Side-chain changes in a minibinder against a DUF5680 domain-containing protein

The target was a DUF5680 domain-containing protein from Eubacteriales, possibly a single domain of the full protein. Its binding site lay mainly on β-strands, which a 70-residue minibinder faced with its second and third helices.

Target sequence: MVTRKQLFSLLILGRTECYVKKNPTYNPYVPGDIYDWHFELEQGKYLFTDSYRGFNPYSGVEYIYTKDLREPIWACDYVGNVRMNSFVSEKDIYEFLKKARGIHLLNCGGDLATEYFYKDGEFVYQLRFSGNLNAILQTEEIYYRGTLVGTQVSAGYLKV

Starting binder sequence: MSLEERLERVKRIAEEYGDWLAEMSAANAQLVYEYMKTIEDPENRKSTEKFLSSLLSRVERRIEELEAEE

Here is the predicted structure of the unmutated complex.
């Protein structure tokens, strides 16, 4: 039986490997079947996946499977978008998002169900959550000079 | 059929089949539906509504697969 702590550790590892840009050309995704892009990470007897389509807006789903049973034990569906303006581009917003997520994942101490705030220059990242341990809603908001320029909502379910 | 009616239908049928994939996706749709009701920004609300409809479609397809296997 897998613990919630073990599952969150796998989530943190998987999200770090697919959402955090290691260098300017880093892209861990491959073309997907149903979705545009697909990522997989094996860790022991578990498989983390993330698949998404689109660019702006974008939507996708994370899964964690037990490899032997091929059943998901975690499913997280998400949708996001960015709103560029004359001062900030889509590219700049997405680059900041990936940086903020990376710093959060490195510092969350194994608990993704926490609020988080990060500021870098004129950008602000705000992560909020609600729900319970088995069903988690998370929202990400990005502000530039106080104006909302990006959002994502994610709904995650953990099979017990 | 409304989004609310679709949501209630997929939750009931997923539970009746006991299919974890359908149940997990329906649970996520329920969370998104509750969140949608709190959104003040019209653009975000519209985007979230489209997302909810997409989630419901995926659960409905899974249910169709389960029905075909009976």

All structures and outcomes described here were computed rather than measured, and real binding may differ.

Round 1. The variant with binder Met24 changed to Lys was predicted to bind less strongly than the starting design. Met24, in helix 2, had rested against target Pro72, Ile73, Trp74, Ala75 and Tyr157. Lysine probably brought an unwelcome charge to this largely nonpolar patch, although the variant could not be placed reliably.

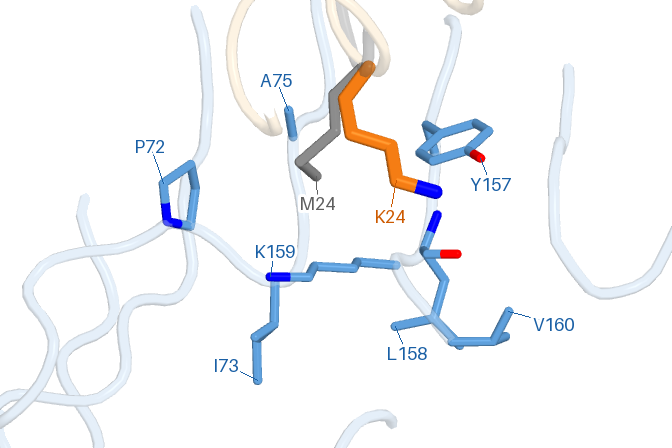
Binder Met24 to Lys, laid onto the earlier pose near target Pro72, Ala75 and Tyr157, with the old side chain gray, the new one orange and target residues blue. Throughout, dashed lines are the polar contacts of just the one model drawn; the text counts only contacts that most of the models share.

Round 2. With Asn28 changed to Ser and Asn44 to Glu, the binder was predicted to underperform the best design so far by a wide margin. Asn28, in helix 2, had hydrogen-bonded to target Asp77 and to the backbone of Ala75, Ala155 and Tyr157, while binder Asn44, in helix 3, had bonded to target Thr151. Serine may have been too short to span that network, but no dependable structure emerged and the two effects were not separated.

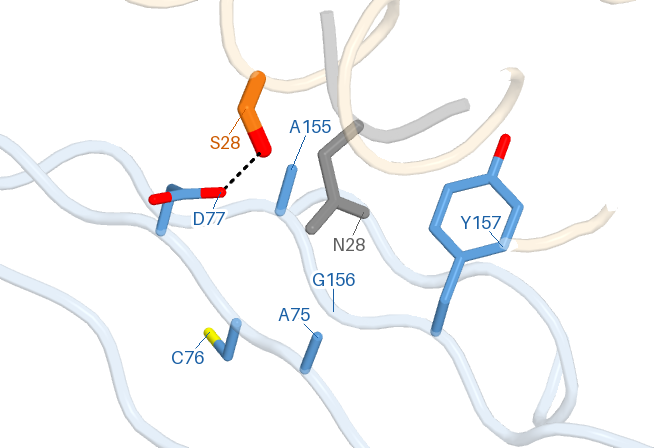
Binder Asn28 to Ser, with target Ala75, Asp77, Ala155 and Tyr157.

Round 3. For the Asp41 to Asn variant, predicted affinity fell. This binder loop residue had formed a salt bridge with target Arg83. Asparagine is similar in shape but neutral, which suggested that the charge mattered, though its own contacts were uncertain.

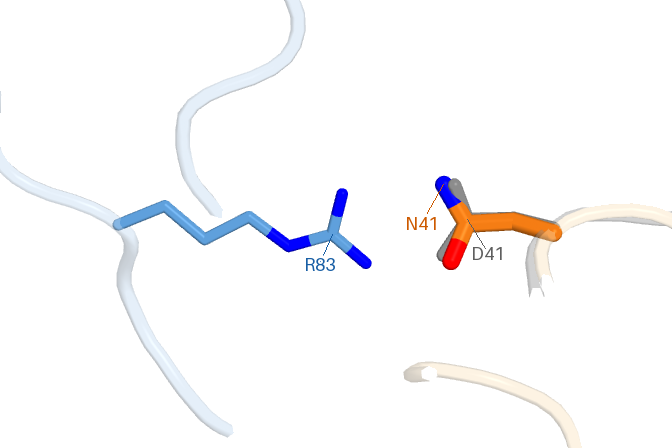
Binder Asp41 to Asn, laid onto the earlier pose beside target Arg83.

Round 4. Met24 to Glu was evaluated, and this binder was expected to bind far more weakly than the best design so far. Its position on the target was unresolved. Together with round 1, the result suggested that the patch around target Pro72 and Tyr157 disfavored a charge of either sign.

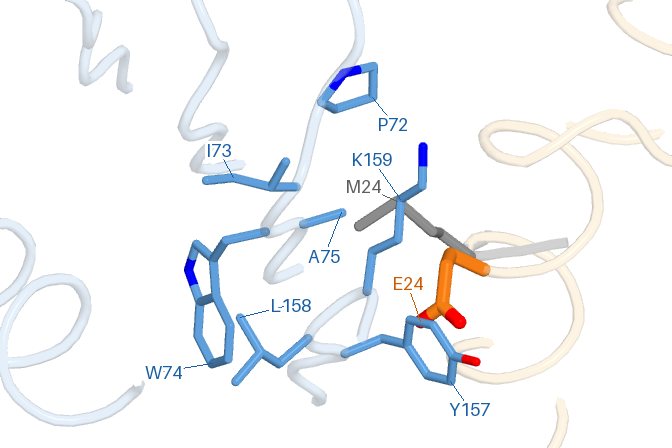
Binder Met24 to Glu, laid onto the earlier pose near target Pro72, Trp74 and Tyr157.

Round 5. What Met24 to Glu and Asn28 to Val produced was much weaker predicted binding, with no trustworthy arrangement of the complex. Valine's side chain cannot make the hydrogen bonds that Asn28 had offered the target backbone. Glu24 alone had already been very costly, however, so valine's share was unknown.

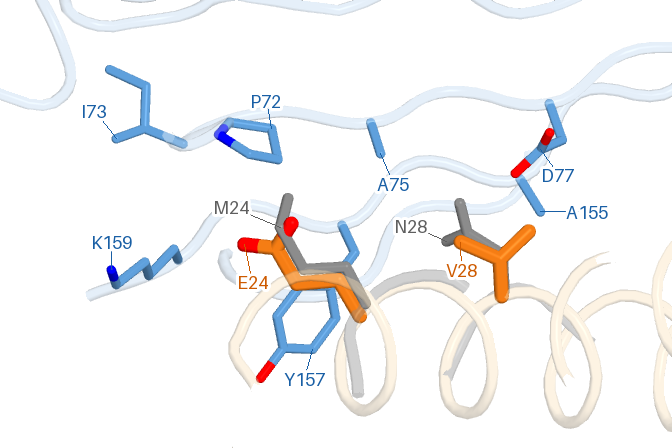
Binder Met24 to Glu and Asn28 to Val, laid onto the earlier pose near target Pro72, Ala75, Asp77 and Tyr157.

Round 6. The Asn28 to Tyr variant was predicted to bind far less strongly. Besides hydrogen bonding, the binder's small amide had fitted against target Ala155 and Gly156. Tyrosine could not be located with confidence, but its ring probably neither fitted that space nor replaced those bonds.

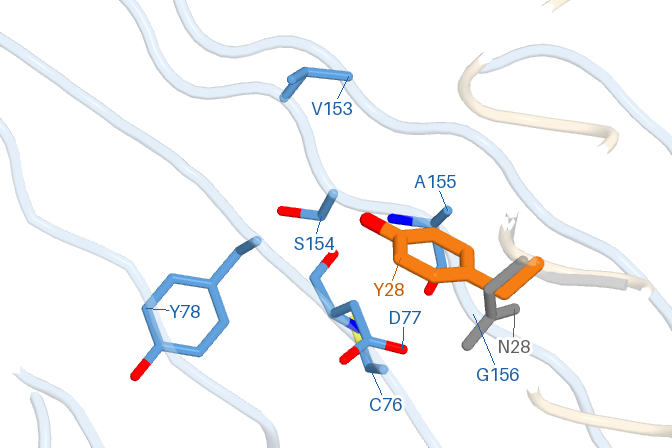
Binder Asn28 to Tyr, laid onto the earlier pose near target Asp77, Ala155 and Gly156.

Round 7. With Leu31 changed to Asp, the binder fell far behind the best design so far in the predictions. Leu31, in helix 2, had lain against target Ala135 and Ala155. No reliable new contacts were available, but a short, charged side chain would be expected to cover these methyl groups poorly and to resist burial.

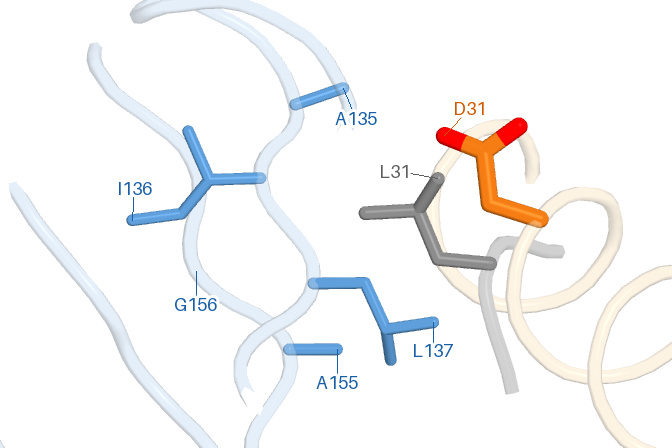
Binder Leu31 to Asp, with target Ala135, Ile136 and Ala155.

Round 8. For the variant combining Asn28 to Met with Arg58 to Lys, computed affinity dropped sharply, and the binding geometry was uncertain. Both original binder residues had engaged target Asp77, with Arg58 forming a salt bridge from helix 3. Lysine kept the charge whereas methionine gave up the amide, making position 28 the likelier cause, though this was not isolated.

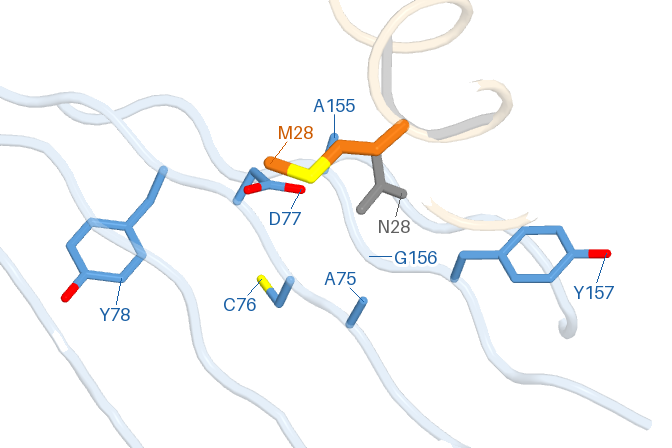
Binder Asn28 to Met, laid onto the earlier pose near target Ala75, Asp77 and Tyr157.

Round 9. Leu55 to Met and Arg58 to His were evaluated together, and the binder was predicted to bind much more weakly. In helix 3, Leu55 had touched target Asp77 and Arg58 had paired with its charge. Histidine, shorter and mostly neutral, probably could not sustain that pairing. The variant lacked a well-defined placement, and methionine's role remained open.

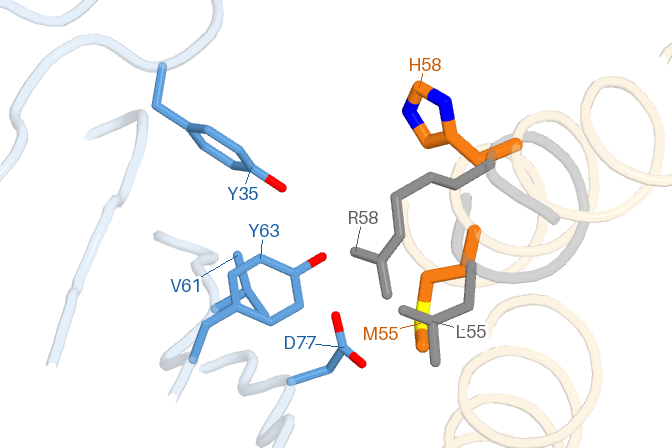
Binder Arg58 to His and Leu55 to Met, with target Val61, Tyr63 and Asp77.

Round 10. Changing binder Arg58 to Thr produced weaker predicted binding. Threonine's contacts could not be assigned, but a short, neutral side chain cannot form a salt bridge with target Asp77, which plausibly explained the loss. The starting design remained the best design so far.

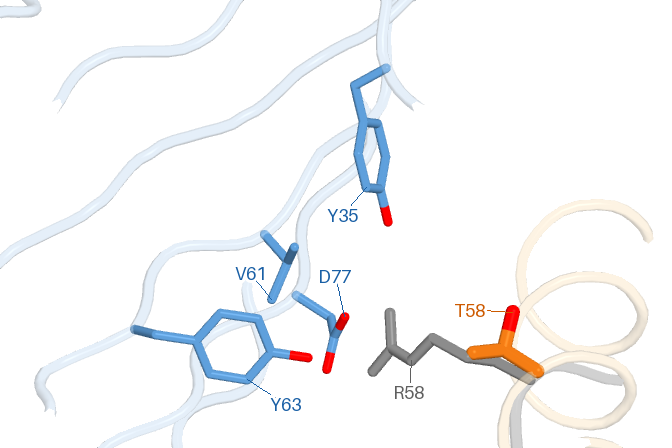
Binder Arg58 to Thr, laid onto the earlier pose near target Tyr63 and Asp77.

Round 11. The variant with Ser25 changed to His and Asn44 to Glu was predicted to bind far more strongly. Binder Ser25, in helix 2, had made no consistent contact, whereas histidine lay against target Tyr63 and hydrogen-bonded to both Tyr63 and Asp77. Binder Glu44 gave up the bond to target Thr151 and sat near the like charge of target Glu141, and binder Ser54 lost its hydrogen bond to target Arg53. The contacts therefore pointed toward His25, but it was never tested alone. Both changes were carried forward.

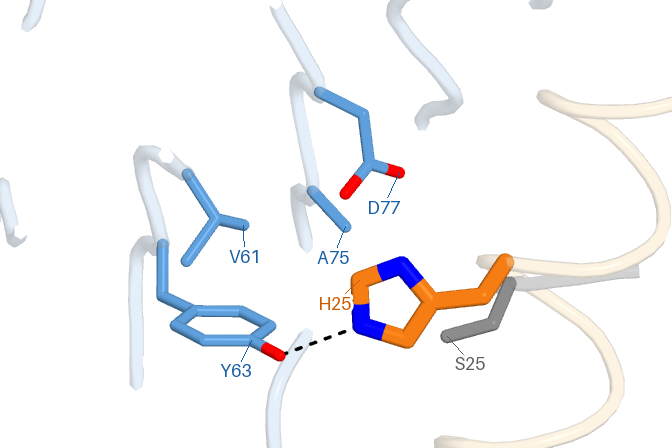
Binder Ser25 to His, with target Val61, Tyr63, Ala75 and Asp77.

Round 12. With Asn28 changed to Phe, the binder was predicted to greatly underperform the new best design so far, and it had no clear position on the target. As in round 6, an aromatic ring probably crowded the space beside target Ala155 and Gly156 while forfeiting the bonds to the target backbone.

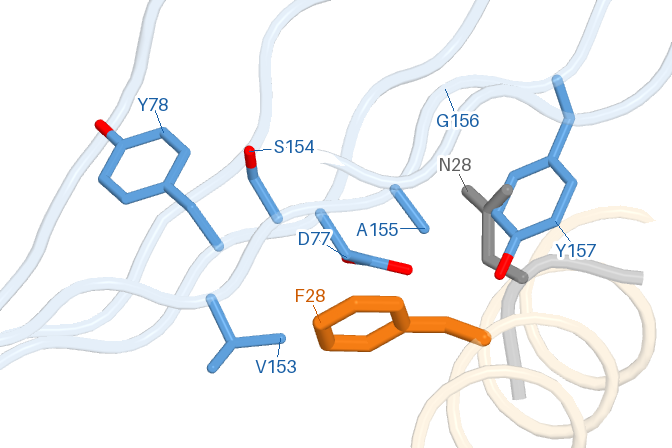
Binder Asn28 to Phe, with target Asp77, Ala155, Gly156 and Tyr157.

Round 13. For the Leu55 to Asp variant, predicted affinity fell steeply. Binder Leu55 had rested on target Asp77, whereas aspartate formed a salt bridge with target Arg53, with the binder sitting differently. Repulsion from Asp77 may have driven the shift, and the new ion pair apparently did not compensate.

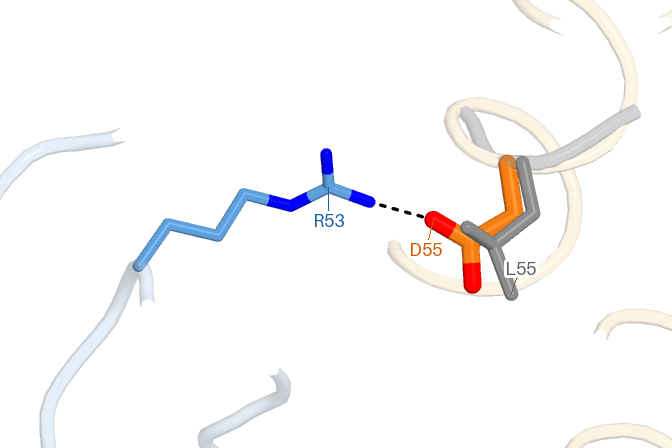
Binder Leu55 to Asp near target Arg53, with the old binder laid onto the new pose.

Round 14. Met24 to Ile and Ala27 to Thr were evaluated, and this binder was expected to bind far more weakly than the best design so far. Isoleucine touched target Pro72, Ala75, Tyr157 and Lys159 but lacked methionine's contacts with Ile73 and Trp74. Binder Thr27 met target Tyr157 as alanine had, while binder Leu31 lost contact with target Ile136. The two β-branched residues may have seated helix 2 less closely, though neither could be blamed individually.

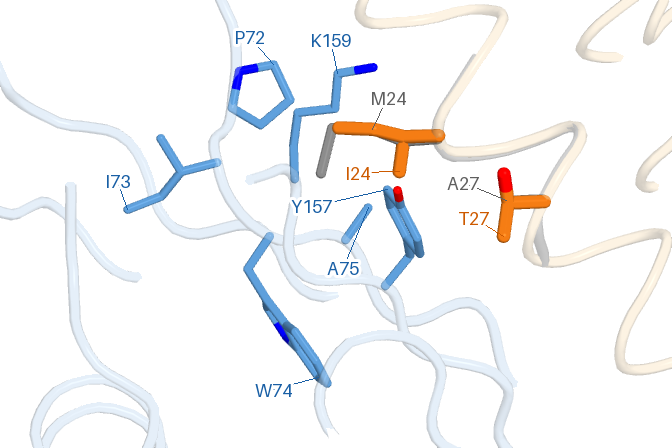
Binder Met24 to Ile and Ala27 to Thr, with target Pro72, Ile73, Trp74 and Tyr157.

Round 15. What Leu21 to His and Leu55 to Glu produced was much weaker modelled binding. Binder Leu21, in helix 2, had leaned on target Tyr63, but histidine found no lasting partner. In an altered binding arrangement, Glu55 exchanged leucine's contact with target Asp77 for packing and a salt bridge with target Arg53, plus a hydrogen bond to target Ser59. This resembled round 13, although either change could have contributed.

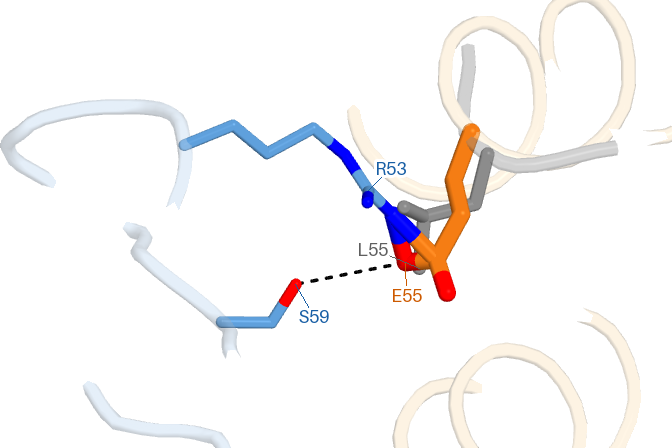
Binder Leu55 to Glu near target Arg53 and Ser59, with the old binder laid onto the new pose.

Round 16. The Trp20 to Pro variant was predicted to bind more strongly. Binder Trp20, in helix 2, had contacted target Glu71 and Lys159, while proline kept Lys159 and met Pro72 in place of Glu71. Its compact ring may have suited this edge of the nonpolar patch, although the contacts alone did not explain the gain. The change was carried forward.

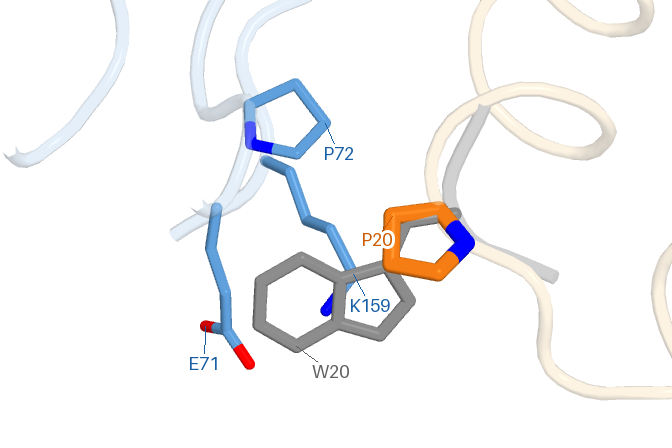
Binder Trp20 to Pro, with target Glu71, Pro72 and Lys159.

Round 17. With Ala27 changed to Glu and Asn28 to Phe, the binder was predicted to fall far short of the best design so far, and its placement was unreliable. Glutamate introduced a charge where binder Ala27 had touched target Tyr157. Phe28 alone had caused a large loss in round 12, so glutamate's effect could not be judged.

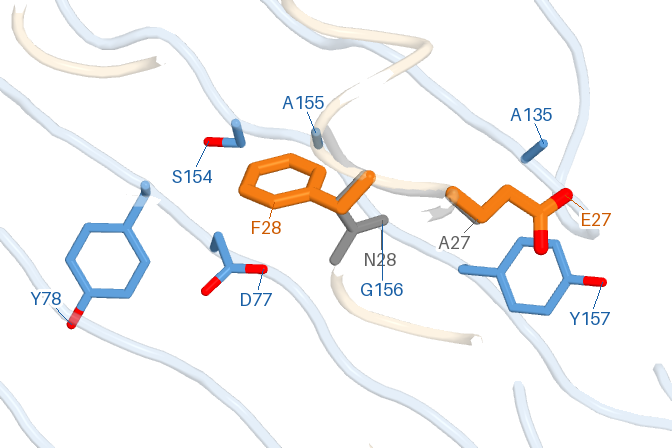
Binder Asn28 to Phe and Ala27 to Glu, laid onto the earlier pose near target Asp77, Ala155 and Tyr157.

The highest-ranked design was that of round 16, carrying Trp20 to Pro, Ser25 to His and Asn44 to Glu. It was predicted to bind far better than the starting design, with a confidently modelled interface.

Final binder sequence: MSLEERLERVKRIAEEYGDPLAEMHAANAQLVYEYMKTIEDPEERKSTEKFLSSLLSRVERRIEELEAEE

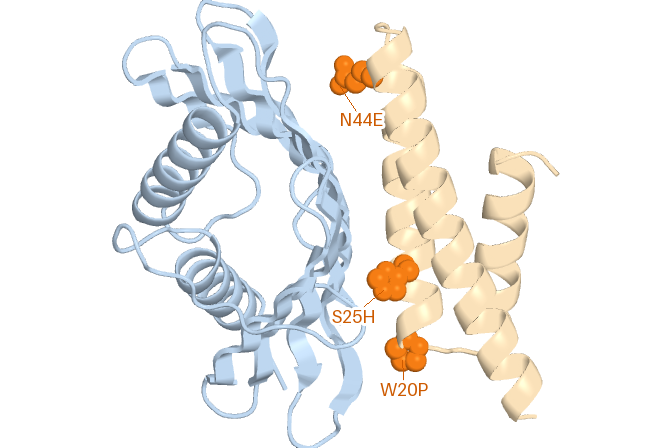
The whole final complex, with the target pale blue, the binder pale orange and the side chains that differ from the start as orange spheres.

Overall, the predictions favored a binder whose helix 2 combined close nonpolar packing with hydrogen bonds to the target strands. Asn28 supplied a small amide to the target backbone, and every variant replacing it fared far worse. The favored neighbors were a flexible, nonpolar Met24 over target Pro72 to Ala75 and a hydrophobic Leu31 over target Ala135 and Ala155, with proline preferred to tryptophan at position 20. Target Asp77 was surrounded by binder His25 and Asn28 as hydrogen-bond partners, Arg58 as a positive charge, and Phe51 and Leu55 as nonpolar cover. Binder Leu21 and Ala27 added packing but were never changed alone, while binder Tyr35 and Phe51 were never varied. The predictions disfavored charge at position 24, acidic residues at 31 or 55, aromatic rings at 28 and a short, neutral residue at 58. Removing the charge at 41 was also unfavorable in the starting design, although its salt bridge was absent from the final interface.